# Designing a minibinder for a bacterial nucleotidyl transferase domain protein

The target is a bacterial polymerase nucleotidyl transferase domain-containing protein.

Target sequence: MKKNKILMMIKNSVKSIDPSAIVILFGSYARGDNKKESDIDLLILLNKDSVSRNDEKQIKYPLYEIEFEIGKIISPIVLTLKDWTSKHKITPFYENVTQEGIIL

Starting binder: EPVVTSEEMQELFLEIFRNVDKDNDEGLDLIHETYQIVFKIFQKLEKEGKGYMSLAVLMAHLKALKEKVDEKVRKIIDEVFEELLGEKQ

All structures and binding outcomes here are computed predictions, and none has been measured.

## Along the target helix

Binder Leu14 rests against target Glu65, Phe68 and Glu69, and binder Tyr35 against target Glu67 and Phe68. Would skipping Leu14Ala/Tyr35Glu mean missing a better binder?

Prediction: No, binding declines sharply from the starting design. No reliable pose emerges. Lost nonpolar surface and a new negative charge near target Glu67 may both contribute.

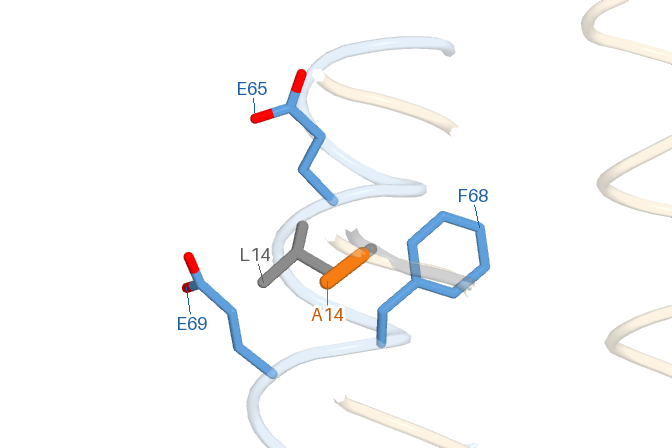
Leu14Ala overlaid on the earlier pose, with the old side chain gray, the new one orange, and target Glu65, Phe68 and Glu69 blue. In every panel, a dashed line is a polar contact in that particular model; the discussion ignores those that don't recur across predictions.

Binder Arg18, on helix 1, forms salt bridges with target Glu65 and Glu69. How would Arg18Lys change engagement?

Prediction: It stays about the same, and the mutation is not kept. Lysine only grazes target Glu65, but new salt bridges elsewhere, to target Lys36 and Glu37, may compensate.

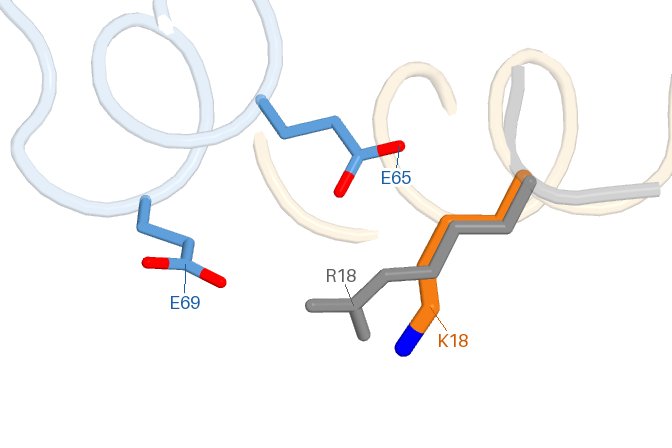
Arg18Lys beside target Glu65 and Glu69.

Leu14Phe enlarges the binder side chain lying against target Glu65, Phe68 and Glu69. Does it sacrifice binding strength?

Prediction: Yes, strength falls. The ring misses target Glu69, and binder Arg18 loses its salt bridges. Phenylalanine may be too bulky for this spot.

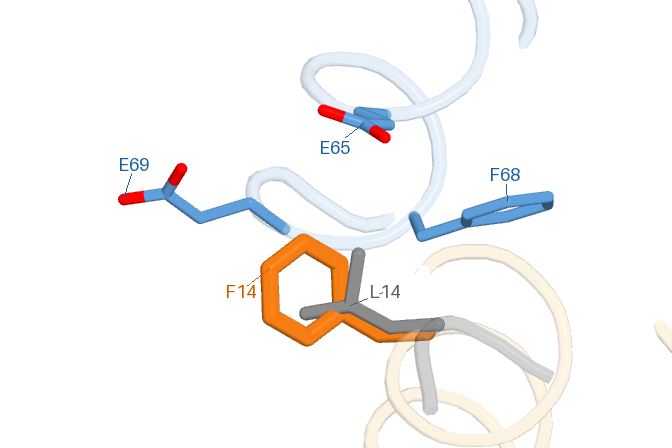
Leu14Phe beside target Glu65, Phe68 and Glu69.

## Around target Glu67 and Phe68

Binder Gln10 hydrogen-bonds to the target's Phe68 backbone. Binder His32 and Gln36 both hydrogen-bond to target Glu67, the histidine also touching target Tyr64 and Phe68, and the glutamine Ile73. Is it true that Gln10Val/His32Lys/Gln36Asn would impair recognition?

Prediction: True, and severely. The mutant has no dependable pose, possibly because the replacements lack the chemistry or geometry to keep those hydrogen bonds.

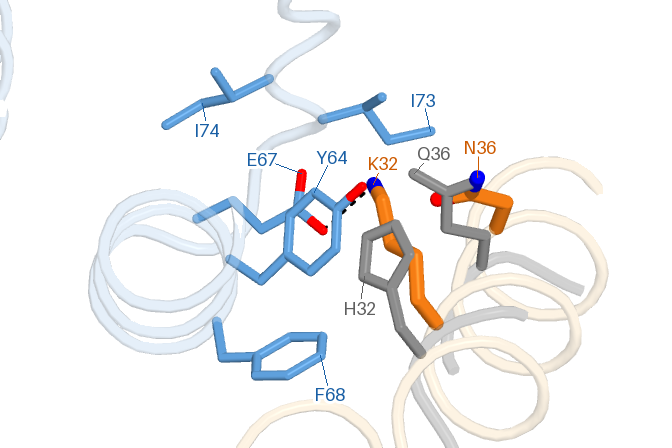
His32Lys/Gln36Asn near target Tyr64, Glu67, Phe68 and Ile73.

Arg18Ile/Gln36Ile replaces the binder's polar partners for target Glu65, Glu69 and Glu67. Would leaving it out mean missing a better binder?

Prediction: No, binding declines. The isoleucines touch target Glu65 and Ile73, but the salt bridges and hydrogen bond are gone. These acidic surroundings probably suit polar partners better.

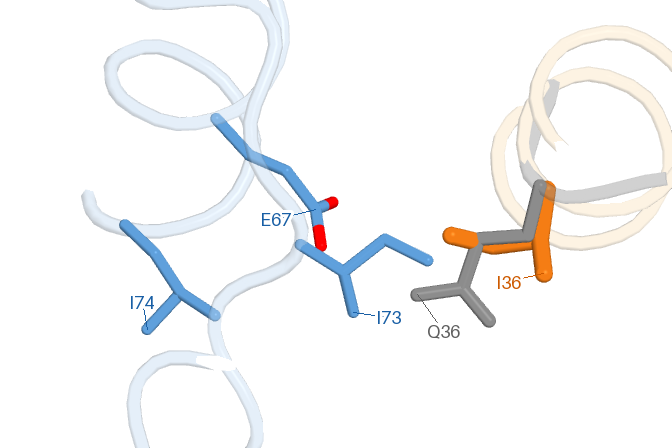
Gln36Ile near target Glu67, Ile73 and Ile74.

Binder Gln10 bonds to the backbone of target Phe68, a residue that binder Phe13 only brushes. Binder Phe39 covers target Gly71, Lys72 and Ile73. How would Gln10Ile/Phe13Tyr/Phe39Arg change engagement?

Prediction: It weakens greatly. Binder Ile10 and Tyr13 both meet target Phe68, while binder Arg39 hydrogen-bonds to the target's Gly71 backbone. The lost loop packing and glutamine bond may outweigh these gains.

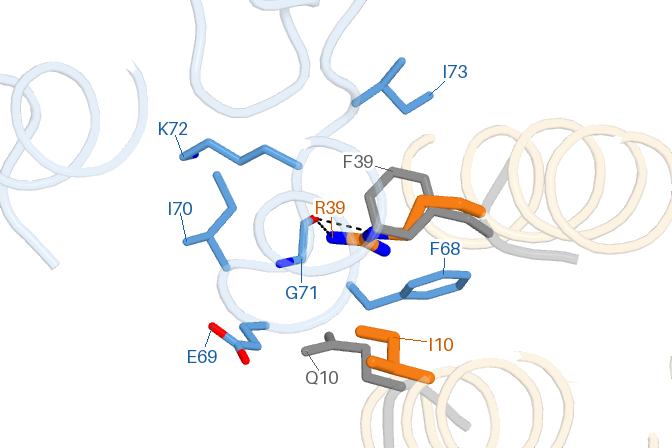
Gln10Ile/Phe39Arg near target Phe68, Gly71, Lys72 and Ile73.

Binder Asp25 forms a salt bridge with target Lys57 and bonds through its backbone to target Tyr61. Gln10Asn/Asp25Tyr/His32Val replaces it along with hydrogen-bond partners of target Phe68 and Glu67. Does this cost binding strength?

Prediction: Yes, a great deal. No convincing bound arrangement is found, perhaps because polar anchors are disturbed all along the interface.

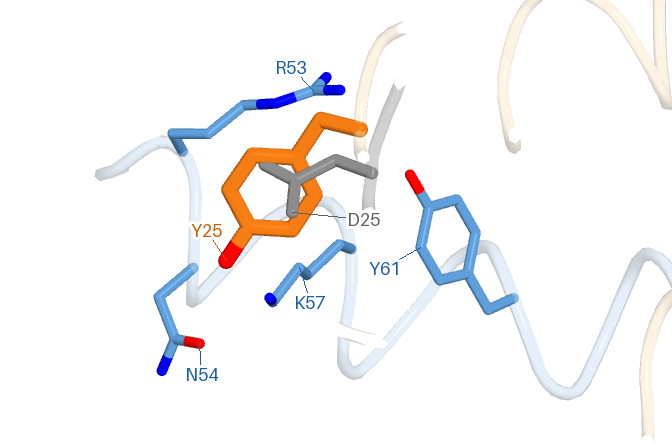
Asp25Tyr overlaid on the earlier pose, near target Arg53, Lys57 and Tyr61.

Binder Phe13, on helix 1, scarcely reaches target Phe68. Is it true that Phe13Trp would impair recognition?

Prediction: Not true; recognition improves, and this becomes the best design so far. Tryptophan packs against target Phe68, its larger ring probably closing a gap. Contacts also appear elsewhere with target Lys57, Ile73 and Glu37.

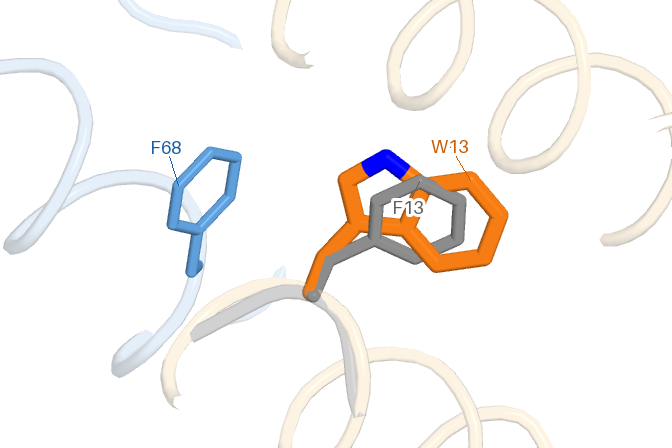
Phe13Trp beside target Phe68.

## The Lys36–Glu37 loop and the target helix

Binder Gln43, on helix 2, just skims target Glu37. Would passing over Gln43Arg mean missing a better binder?

Prediction: No, it binds about as well as the best design so far and is not kept. Arginine lies against target Glu37 and forms a salt bridge with target Asp39. At this edge, water may compete enough to offset the gain.

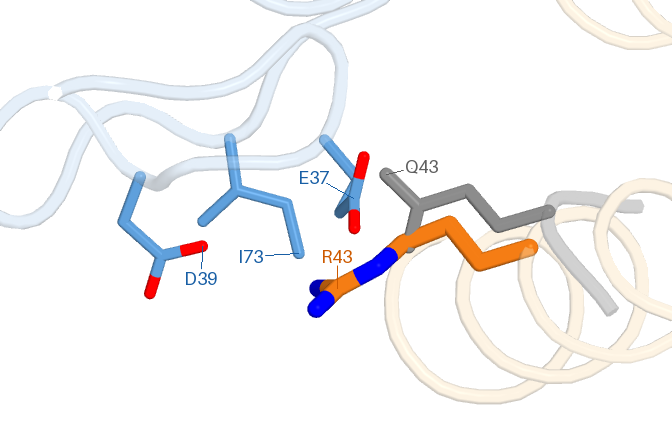
Gln43Arg near target Glu37, Asp39 and Ile73.

Binder Glu46 grazes target Lys36, binder Lys47 pairs with target Glu37, and binder Leu14 sits against the target helix around Phe68. How would Leu14Phe/Glu46Ala/Lys47Phe change engagement?

Prediction: It weakens drastically, leaving no trustworthy pose. Leu14Phe is already unfavorable alone in the starting design, and losing the loop salt bridge may add to the damage.

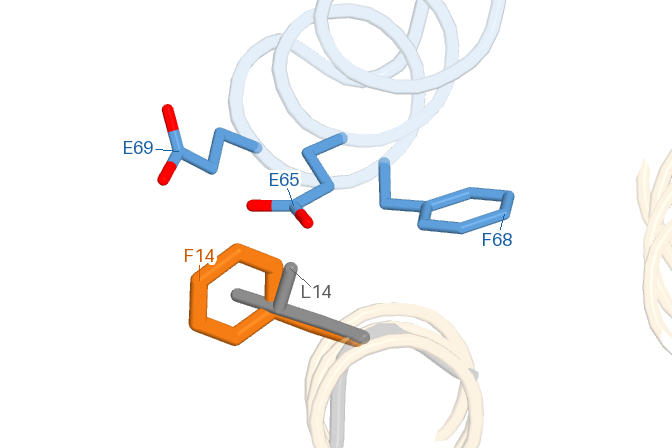
Leu14Phe overlaid on the earlier pose, beside target Glu65, Phe68 and Glu69.

Glu46Asp shortens a binder side chain that hardly reaches target Lys36. Does it sacrifice strength?

Prediction: Yes, binding weakens. Aspartate makes the same marginal contact. Elsewhere, backbone hydrogen bonds rearrange and binder His32 loses its packing with target Phe68, but the local contacts do not explain the decline.

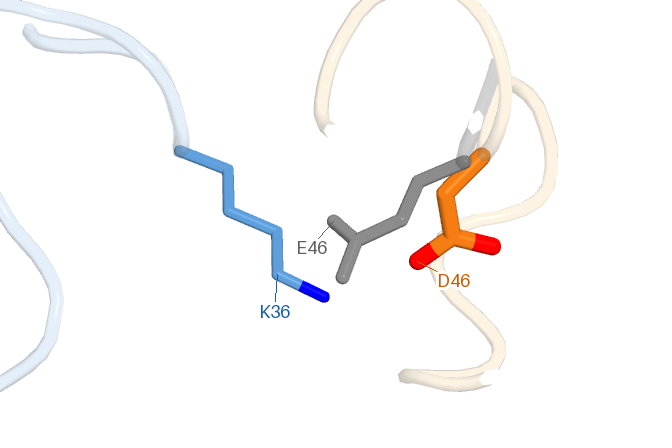
Glu46Asp beside target Lys36.

Binder Asp29 hydrogen-bonds to target Tyr61 and binder His32 to target Glu67, while binder Leu14 lies on target Glu65, Phe68 and Glu69. Is it true that Leu14Arg/Asp29Lys/His32Val would impair recognition?

Prediction: True, by a wide margin. In the binder, Arg14 makes only glancing contact, Lys29 has no steady partner, and Val32 retains just target Tyr64. Binder Trp13 also loses its hold on target Phe68, suggesting that the central interface loosens.

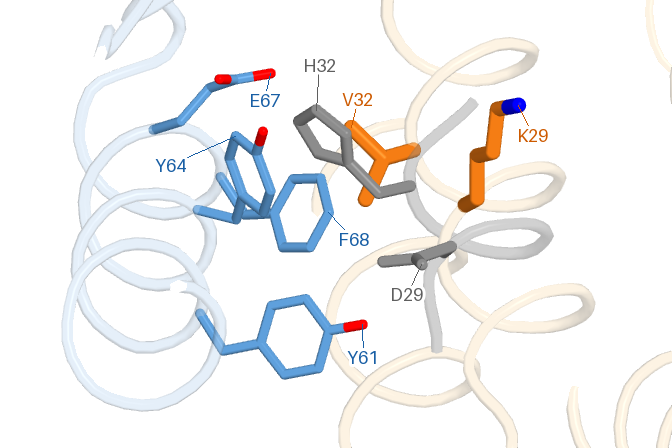
Asp29Lys/His32Val near target Tyr61, Tyr64, Glu67 and Phe68.

## From target Tyr61 to Ile74

On binder helix 2, Tyr35 touches target Glu67 and Phe68, Gln36 hydrogen-bonds to target Glu67, and Gln43 skims target Glu37. Would dropping Tyr35Phe/Gln36Arg/Gln43Arg mean missing a better binder?

Prediction: Yes, it binds better, and all three mutations join Trp13 in the best design so far. Binder Phe35 stays against target Phe68. Binder Arg36 forms a salt bridge with target Glu67, leans on target Ile73 and bonds to the target's Ile74 backbone. Binder Arg43 engages target Glu37, Asp39 and Ile73. Long, positive side chains plausibly suit this acidic region, although Gln43Arg alone makes little difference and no single mutation can take the credit.

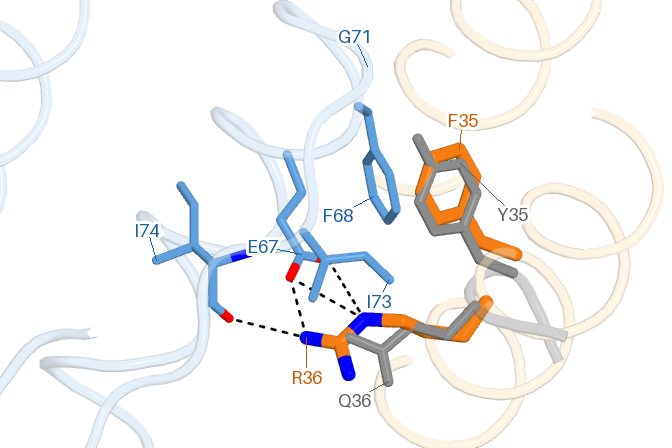
Tyr35Phe/Gln36Arg near target Glu67, Phe68, Ile73 and Ile74.

Binder Leu14 and Arg18 meet target Glu65 and Glu69 through packing and salt bridges, respectively. How would Leu14Thr/Arg18Tyr change engagement?

Prediction: It weakens. Threonine only brushes target Phe68 and Glu69, and tyrosine finds no lasting contact. Reduced packing and lost charge pairing could both matter.

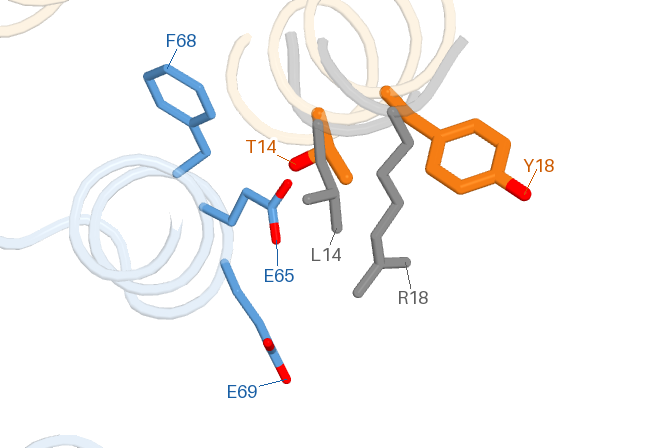
Leu14Thr/Arg18Tyr beside target Glu65, Phe68 and Glu69.

Binder Asp29 and His32 hydrogen-bond to target Tyr61 and Glu67, respectively, and binder Phe35 rests on target Phe68. Does Asp29Leu/His32Phe/Phe35Ile give up binding strength?

Prediction: Yes, the loss is large, and the binder cannot be placed reliably. A likely factor is that nonpolar side chains cannot replace those hydrogen bonds.

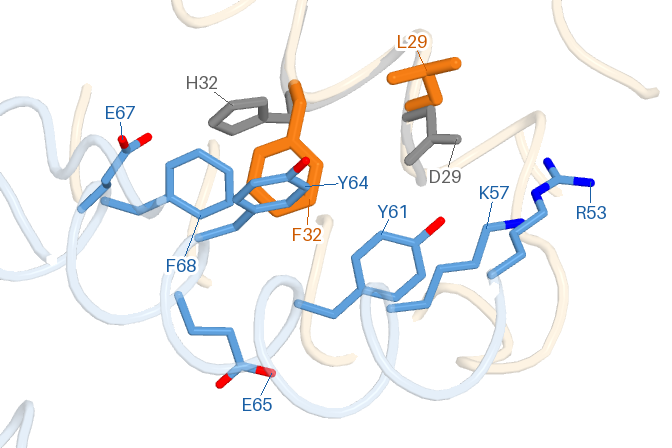
Asp29Leu/His32Phe overlaid on the earlier pose, near target Tyr61, Tyr64, Glu67 and Phe68.

Asp29Gly/Arg36Ile/Arg43Lys changes the binder residues that bond with target Tyr61, Glu67 and Asp39, respectively. Is it true that it would impair recognition?

Prediction: True, heavily. In the binder, Gly29 makes no stable contact, Ile36 keeps only target Ile73, and Lys43 only target Glu37. The missing polar bonds probably matter, and glycine may also destabilize helix 2.

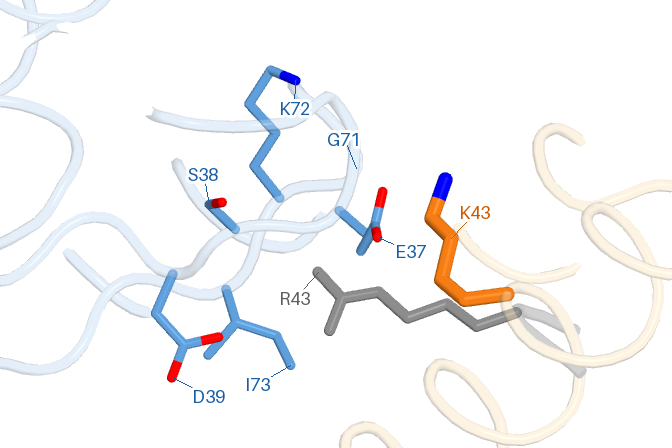
Arg43Lys near target Glu37, Asp39 and Ile73.

Binder Gln10 bonds to the target's Phe68 backbone and touches target Gly71, while binder Phe39 covers target Gly71 and Ile73. Would omitting Gln10Arg/Phe39Leu mean missing a better binder?

Prediction: Yes, it binds better, and both mutations enter the best design so far. Binder Arg10 lies against target Phe68, binder Leu39 against target Gly71, and binder Phe35 now reaches target Glu67. Other contacts disappear, including binder Arg43's salt bridge, so the gain has no clear explanation in the contacts.

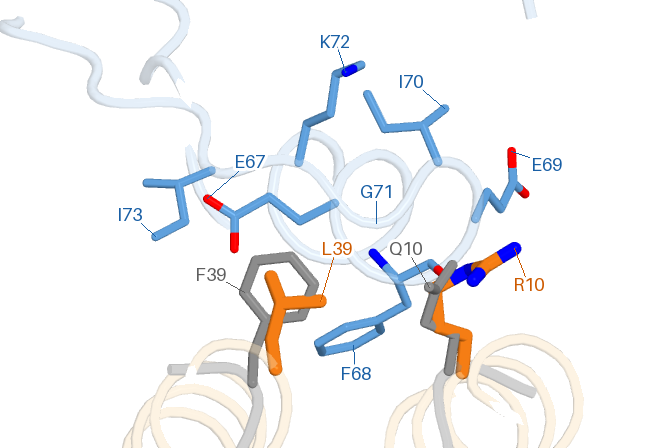
Gln10Arg/Phe39Leu near target Phe68, Gly71 and Ile73.

Binder Phe17, on helix 1, spans target Tyr61, Tyr64, Glu65 and Phe68. How would Phe17Val change engagement?

Prediction: It weakens greatly. Valine keeps target Glu65 and Phe68 but reaches neither tyrosine, and neighboring contacts slip too. The large ring seems necessary to fill this aromatic patch.

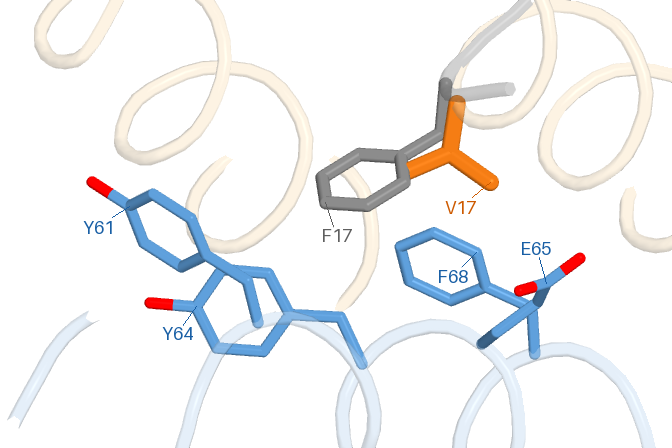
Phe17Val beside target Tyr61, Tyr64, Glu65 and Phe68.

Binder Arg10 and Phe35 both touch target Phe68, and binder Leu28 rests on target Tyr61. Does Arg10Phe/Leu28Phe/Phe35Gln sacrifice strength?

Prediction: Yes, strength drops steeply, with no credible pose. Crowding by the new rings or loss of the old one could be responsible.

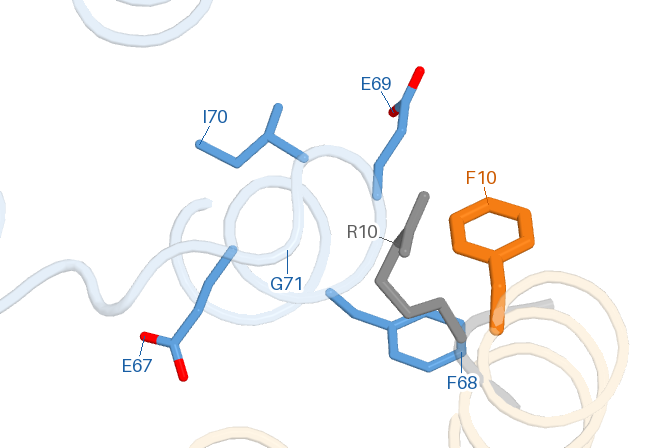
Arg10Phe overlaid on the earlier pose, near target Phe68, Glu69 and Gly71.

## The whole interface

The best design overall carries Gln10Arg/Phe13Trp/Tyr35Phe/Gln36Arg/Phe39Leu/Gln43Arg. It has a confidently modelled interface and is predicted to bind far better than the starting design.

Final binder: EPVVTSEEMRELWLEIFRNVDKDNDEGLDLIHETFRIVLKIFRKLEKEGKGYMSLAVLMAHLKALKEKVDEKVRKIIDEVFEELLGEKQ

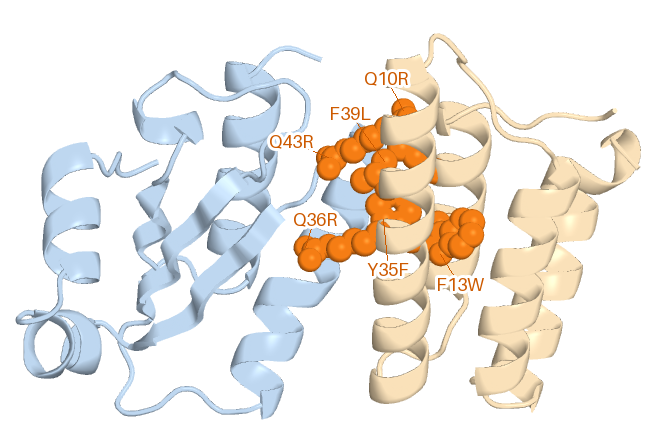
The final complex, with the target pale blue, the binder pale orange, and side chains that differ from the start as orange spheres.

The predictions favor a binder that covers target Tyr61, Tyr64 and Phe68 with well-fitted nonpolar side chains. Single mutations support tryptophan at binder position 13, leucine at 14 and phenylalanine at 17. Binder Leu28 and Phe35 complete that surface.

Around it, they favor polar partners: binder Asp25 for target Lys57, binder Asp29 for target Tyr61, and binder His32 and Arg36 for target Glu67. Support for these, as for binder Arg10 and Leu39, comes only from combined mutations. Binder position 18 accepts arginine or lysine, and position 43 glutamine or arginine.

The predictions argue against shrinking binder Phe17, swapping Leu14 for a bulkier ring, shortening Glu46, or replacing several of the binder's polar anchors with nonpolar side chains.